The target was a protein from an unclassified Chryseobacterium that contains a plasmid replication protein RepL domain. Its site combined aromatic and aliphatic side chains from strands, loops and helices with several charged residues.

Target sequence: MENKKIYQTETKTIIDHQTGEIIQTEHNQKGFVEKEPDYVKLYLQDIARLNNLPPSASSLMTLIIRSMGYNNLFFAFKPLKEMFCEELKMPMNTLNKQIDNLRKANILLPIPNKRGCYLVDPNLFARGSWNDIKQLRLIIDYNIDGSRNLSSNAPQQLKQLSFGF

The starting design, a 90-residue minibinder: MRFAELLNELAFEFFMAGEHGEEIGKRREPVRKAYQALKKAGISPEEFLKYMNPDEKDDITEEERKAFLERIKRILAENGVDVDDEEEED

This is the structural model for those sequences.
């Protein structure tokens, strides 16, 4: 944990020597409190959807959820993909194939009219609060065949929701 | 924060969010400082997208893209934004 909060507590008591009564008590506290490390929630109801991913797609998925923001957005921009390629020791064309595999598995939901931008399915992973994630889940179209997509209105909906994070 | 993670957060700020009040309190200070520093230095959403997510038909060379990344790193350093540079030094 790199970020620690300094926290100090002291108690000072002044006693009247003639009566033994406590005249004044001053309370201060100091100490170090370890901050919880960064984490991503994994919702159990949908966890079985991960079972059929190729190992390379699963490895990429862990880097994606590590890098996504509190709104579950992942921007597959070239500099970020290059860093993932280096970390995974994976060629770019293979990395792009694995992004496509995650899209086909409905883990990455393409944002309409925003090339390279995806919503990580909030039914599976989340960094934000439950209230915010409930709102993200509402912008997804859940189709009868089990597929999931975002409408052309999604960029505006996501912009409106960003104030809640 | 790793530079790659910061780039993802900056992409959100430049293309989706604009200013949002209390939500910034949920983000780490480096993202807020970084976004403000880049805006003050004149980096527009259009310019950010051009270099960070070029279309293949855009006439952006790898050298130009890398120069833009170095410009971003320089602006961040000048404004005291701490990022982990995971680039190999050896």
């Amino acid at each position: 944990m790199e970020n620690k909060k300094i926290y100090q507590t002291e108690t000072k008591t002044i006693i009247d020597h003639q009566t033994g009564e406590i005249i004044q008590t001053e309370h201060n506290q100091k100490g170090f409190v370890e901050k919880e490390p960064d984490y991503v929630k994994l919702y159990l109801q949908d966890i079985a959807r991960l079972n059929n991913l190729p190992p390379s797609a699963s490895s990429l998925m862990t880097l994606i959820i590590r890098s996504m923001g509190y709104n579950n957005l992942f921007f597959a921009f070239k500099p970020l993909k290059e860093m993932f390629c280096e970390e995974l020791k994976m060629p770019m064309n293979t990395l792009n194939k694995q992004i496509d595999n995650l899209r086909k598995a409905n883990i990455l939901l393409p944002i309409p009219n925003k090339r390279g931008c995806y919503l990580v399915d909030p039914n599976l992973f989340a960094r934000g609060s439950w209230n915010d994630i409930k709102q993200l889940r509402l912008i997804i179209d859940y189709n009868i065949d089990g597929s999931r997509n975002l409408s052309s209105n999604a960029p505006q909906q996501l912009k409106q929701l960003s104030f809640g994070f | 924060m790793r530079f790659a993670e910061l780039l993802n957060e900056l992409a959100f700020e430049f293309f989706m969010a604009g200013e949002h009040g209390e939500e910034i309190g949920k983000r780490r200070e480096p993202v807020r400082k970084a976004y403000q520093a880049l805006k003050k230095a004149g980096i527009s959403p259009e310019e950010f997208l051009k270099y960070m997510n070029p279309d293949e038909k855009d006439d952006i060379t790898e050298e130009e893209r890398k120069a833009f990344l170095e410009r971003i790193k320089r602006i961040l350093a000048e404004n005291g934004v701490d990022v982990d540079d995971e680039e190999e030094e050896d």

All structures and changes in binding described here were computed, not measured. At the start, the binder's first helix lay across target Leu73, Phe75, Phe77 and Met83, while binder residues 52 to 54 hydrogen-bonded to target Lys78 and Arg115. Each variant was made from and compared with the current lead, initially this design.

Leucine in place of binder Met52 was a predicted setback. The methionine, in the third helix, had rested against target Phe77 and shared a backbone hydrogen bond with Lys78. Leucine only grazed Phe77 and the bond was lost, suggesting that its branched side chain displaced the backbone.

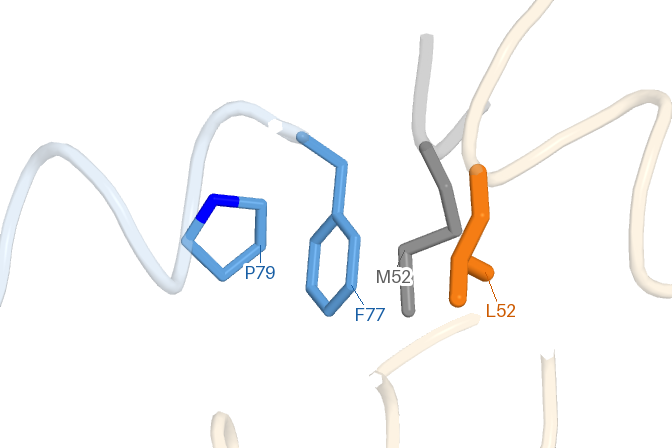
Leucine (orange) in place of binder Met52 (gray), with target Phe77 and Pro79 in blue. Each close-up shows one of several predicted models, with close polar atoms joined by dashes; the text goes by what most predictions agree on, which may be fewer bonds.

With leucine in place of Met16 and valine in place of Leu69, the binder was expected to bind less tightly. The pose shifted, and position 16 in the first helix traded target Phe75, Pro155 and Leu158 for Phe163. Position 69 in the fourth helix stayed against target Pro79. Losing methionine's reach seemed the likelier cause, though the pairing left that open.

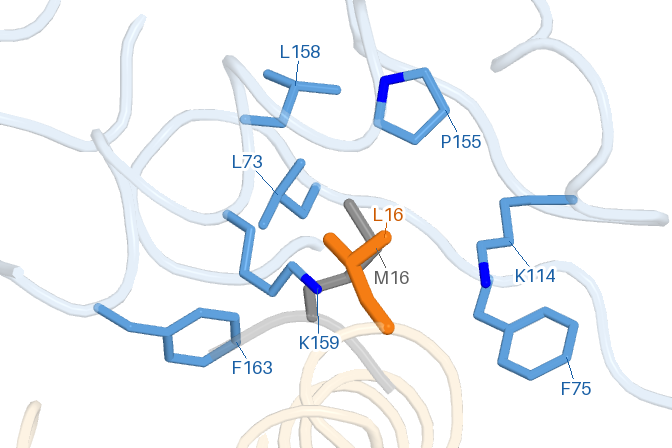
Leucine in place of binder Met16, with target residues including Phe75, Pro155, Leu158 and Phe163.

Tyrosine in place of binder Arg27: a worse binder, by prediction. This loop position went from brushing target Tyr70 to brushing Phe163 and Gly164. The pose also moved, taking binder Asn53 from target Phe77 to Phe75, which may have mattered more than those faint contacts.

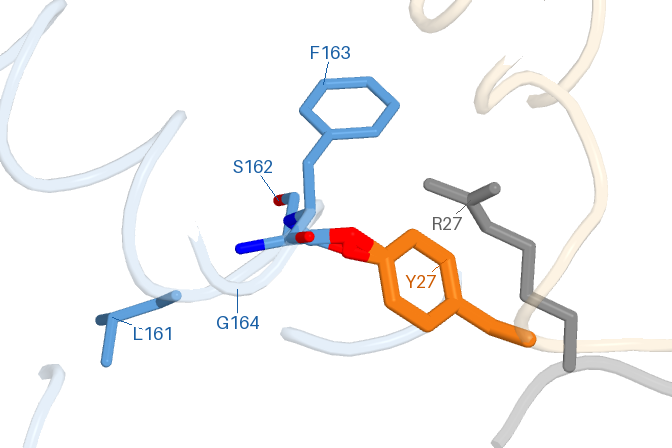
Tyrosine in place of binder Arg27, the old binder overlaid on the new pose, with target Leu161 to Gly164.

Due to histidine in place of binder Phe3, the modelled interaction was undermined. Phenylalanine had set the start of the first helix against target Met83, a nonpolar partner probably less suited to histidine. The variant could not be placed reliably on the target, so that explanation remained tentative.

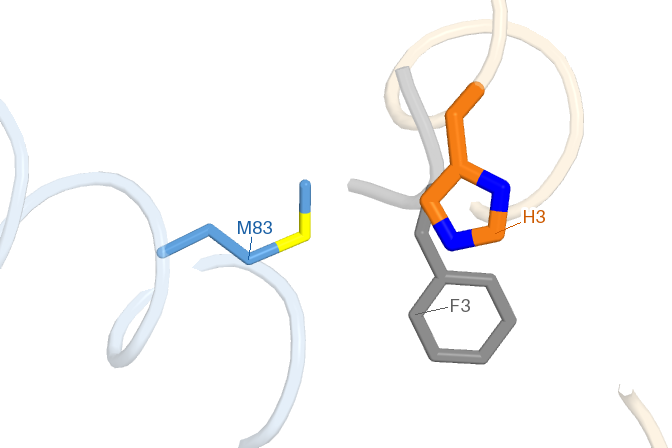
Histidine in place of binder Phe3, with target Met83.

Proline in place of binder Gly25 was a predicted improvement, and this variant became the current lead. Neither residue made lasting contact with the target, so direct contacts did not explain the gain. The pose shifted, perhaps because proline restricted a loop that glycine had left flexible.

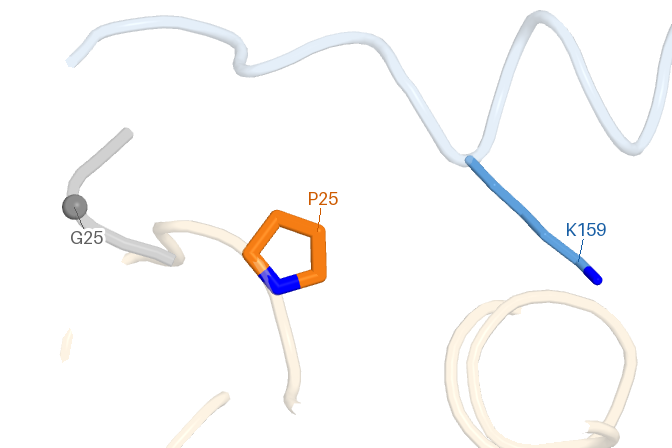
Proline in place of binder Gly25, the old binder overlaid on the new pose, with target Lys159.

With tyrosine in place of Phe15 and histidine in place of Lys26, the binder was expected to bind far less tightly. In a shifted pose, position 15 in the first helix kept target Lys114 and Cys117 but lost Phe75 and Phe77, while loop position 26 let go of target Phe165. The added hydroxyl may have suited the nonpolar patch poorly, but neither edit was tested alone.

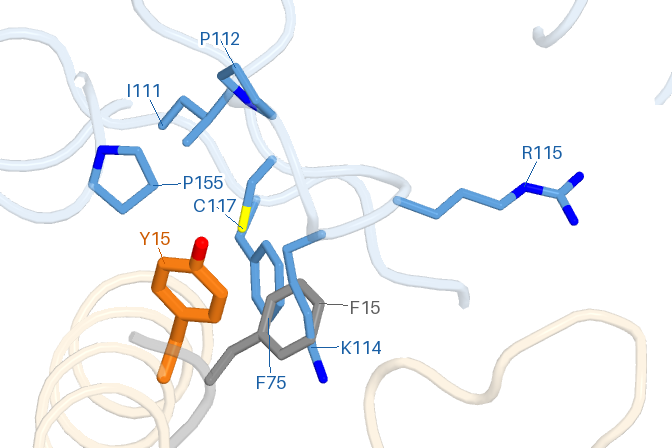
Tyrosine in place of binder Phe15, with target residues including Phe75, Ile111, Lys114 and Cys117.

Aspartate in place of binder Arg65: weaker predicted binding. From the fourth helix, arginine had lain along target Lys78 despite their like charges and formed a salt bridge with Glu82. Aspartate paired with Lys78 instead, but the binder shifted and its first helix lost contacts with target Arg66, Ser67 and Met83. The new contacts apparently did not repay those losses.

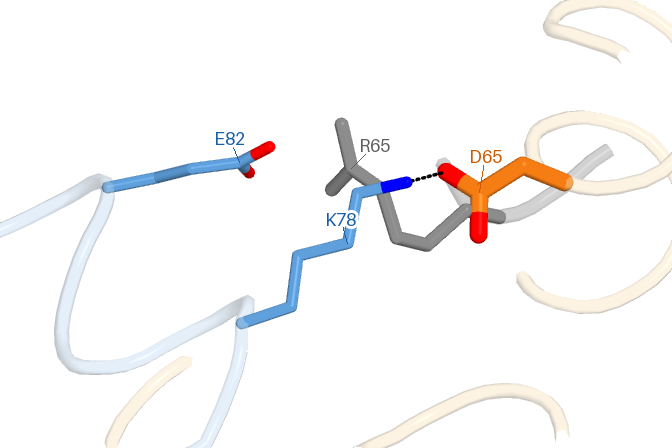
Aspartate in place of binder Arg65, with target Lys78 and Glu82.

Due to asparagine in place of binder Arg28, the computed interaction was weakened. The edit removed a positive loop charge near target Arg127, which might have seemed helpful, but asparagine found no steady partner. Despite new salt bridges elsewhere, binder Phe15 lost target Phe77 and binder Met16 lost target Lys114, possibly the greater cost.

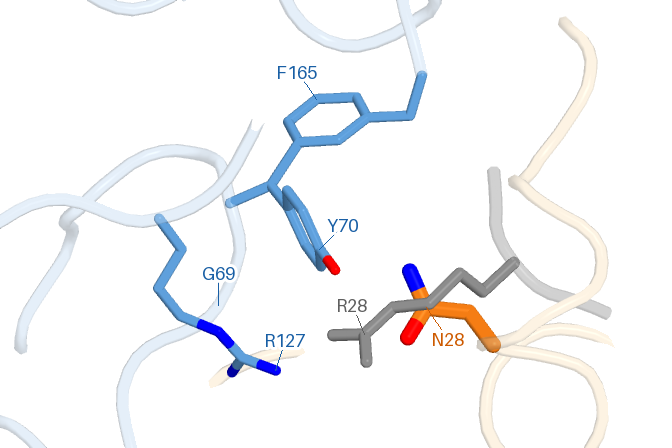
Asparagine in place of binder Arg28, with target Gly69, Tyr70, Arg127 and Phe165.

Leucine in place of binder Met52, now alongside Pro25, was predicted to be a large setback. Leucine settled against target Phe77 but gave up Pro79 and the backbone hydrogen bond to Lys78. The pose moved, and the first helix lost contacts too. Both leucine variants lacked that bond, suggesting that methionine helped position the backbone for it.

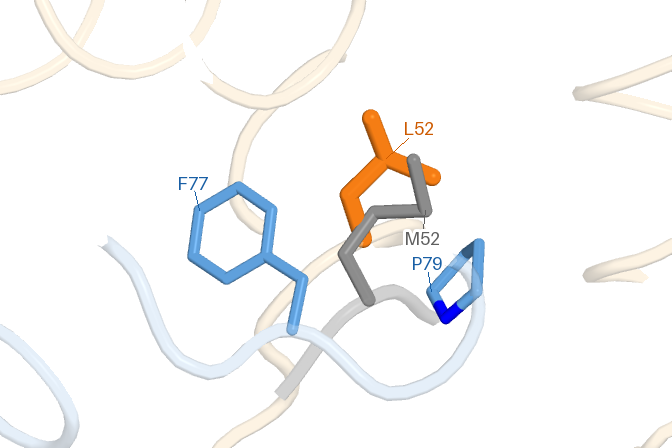
Leucine in place of binder Met52, with target Phe77 and Pro79.

With glycine in place of Lys26 and asparagine in place of Asp85, the binder was expected to bind more tightly, and both edits entered the current lead. These loop positions gave up target Phe165 and a faint touch on Met83, respectively. Some first-helix contacts also lapsed, but binder Ala4, Asn8 and Met16 gained target Met83, Leu80 and Lys159, respectively. The benefit was probably indirect and could not be assigned to either edit.

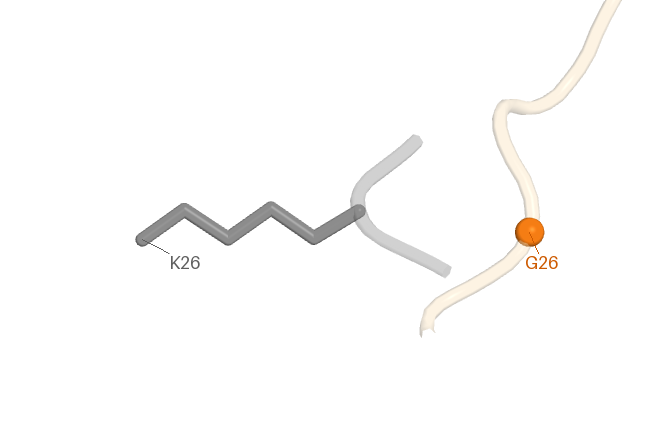
Glycine in place of binder Lys26, the old binder overlaid on the new pose, with no target residue near enough to draw.

Phenylalanine in place of binder Ala4: a far worse binder, as modelled. The ring reached target Phe77 and Leu80 as well as alanine's partner, Met83. However, the pose shifted, and neighbouring binder Arg2, Phe3 and Glu5 lost their packing against target Arg66, Met83 and Ser67. The extra bulk probably levered that end of the helix away.

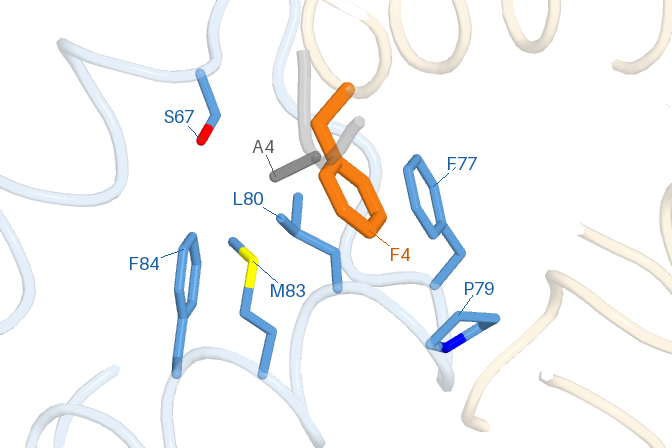
Phenylalanine in place of binder Ala4, with target residues including Phe77, Leu80 and Met83.

Due to tyrosine in place of binder Phe12, the predicted interaction was reinforced, making this variant the current lead. The first-helix ring kept target Leu73 and Phe75 and added Asn71, while binder Phe15 gained target Ile111 and some binder loop contacts lapsed. Tyrosine plausibly suited this boundary by preserving nonpolar packing while offering a polar tip near the asparagine.

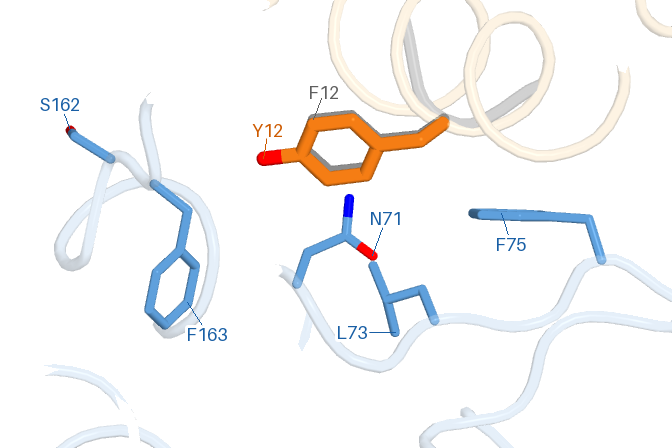
Tyrosine in place of binder Phe12, with target residues including Asn71, Leu73 and Phe75.

Valine in place of binder Leu69 was likely a wash for computed binding, and was not kept. The smaller side chain still reached target Pro79. This pointed to the Met16 edit as the trouble in the earlier pair, although the current lead had changed since then.

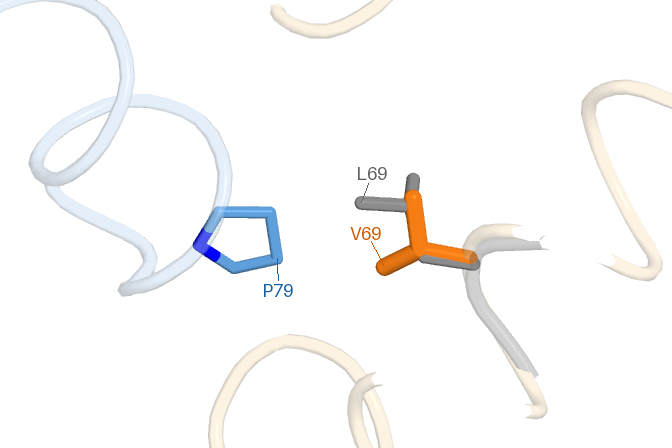
Valine in place of binder Leu69, with target Pro79.

With histidine in place of Arg27, the binder was expected to bind less tightly. The loop residue exchanged glancing contacts with target Ser162, Gly164 and Phe165 for one with Tyr70. Binder Phe15 lost target Ile111 and Pro155, and binder Glu19 lost its packing against target Lys114. As with tyrosine here, the harm seemed to arise elsewhere in the interface.

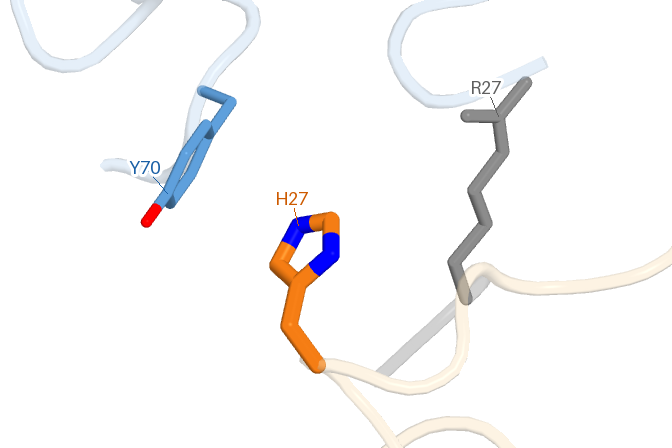
Histidine in place of binder Arg27, the old binder overlaid on the new pose, with target Tyr70.

Leucine in place of binder Phe15: far weaker predicted binding. Leucine retained target Phe75 and Lys114 but lost Ile111, Cys117 and Pro155, and binder Glu19 lost its salt bridge to target Lys114. Together with the paired variant carrying Tyr15, this suggested a pocket suited to a broad, wholly nonpolar ring.

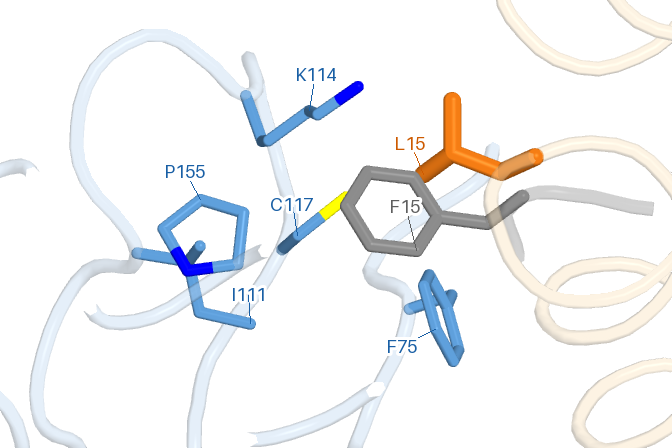
Leucine in place of binder Phe15, with target Phe75, Ile111, Lys114, Cys117 and Pro155.

The best design overall carried Tyr12, Pro25, Gly26 and Asn85. It was predicted to bind far better than the starting design, with a confidently modelled interface.

Final sequence: MRFAELLNELAYEFFMAGEHGEEIPGRREPVRKAYQALKKAGISPEEFLKYMNPDEKDDITEEERKAFLERIKRILAENGVDVDNEEEED

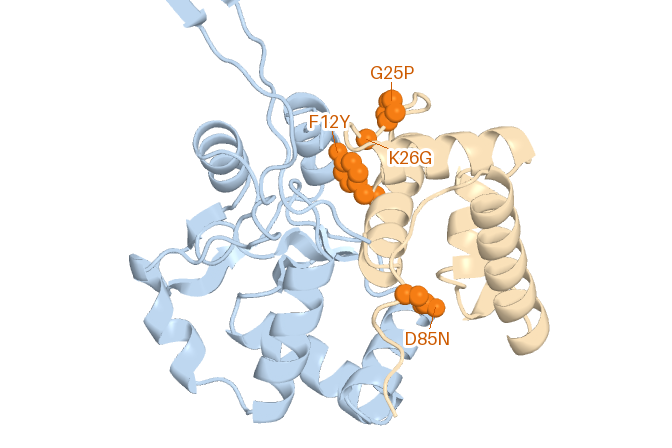
The whole final complex, with the target pale blue, the binder pale orange and side chains that differ from the start as orange spheres.

The predictions favored a first helix fitted closely to the target's nonpolar surface: phenylalanine at binder position 3 and a small residue at 4 against target Met83, tyrosine at 12 beside target Asn71, Leu73 and Phe75, phenylalanine at 15 among target Phe75, Ile111 and Cys117, and probably methionine at 16. Binder Asn8 and Asn53 supplied hydrogen bonds but were never edited. Beyond that helix, the models preferred methionine at 52 beside target Lys78 and arginine at 65 opposite target Glu82, while 69 accepted leucine or valine.

In the loop after the first helix, they favored proline at 25 and arginines at 27 and 28, with glycine at 26 supported only in company with asparagine at 85. They disfavored bulk at 4, histidine at 3, leucine at 15 or 52, aromatic rings at 27, and probably tyrosine at 15. Removing an arginine merely because it sat near a like charge did not pay at either position tried, and new local contacts were a poor guide to predicted binding when the rest of the interface slipped.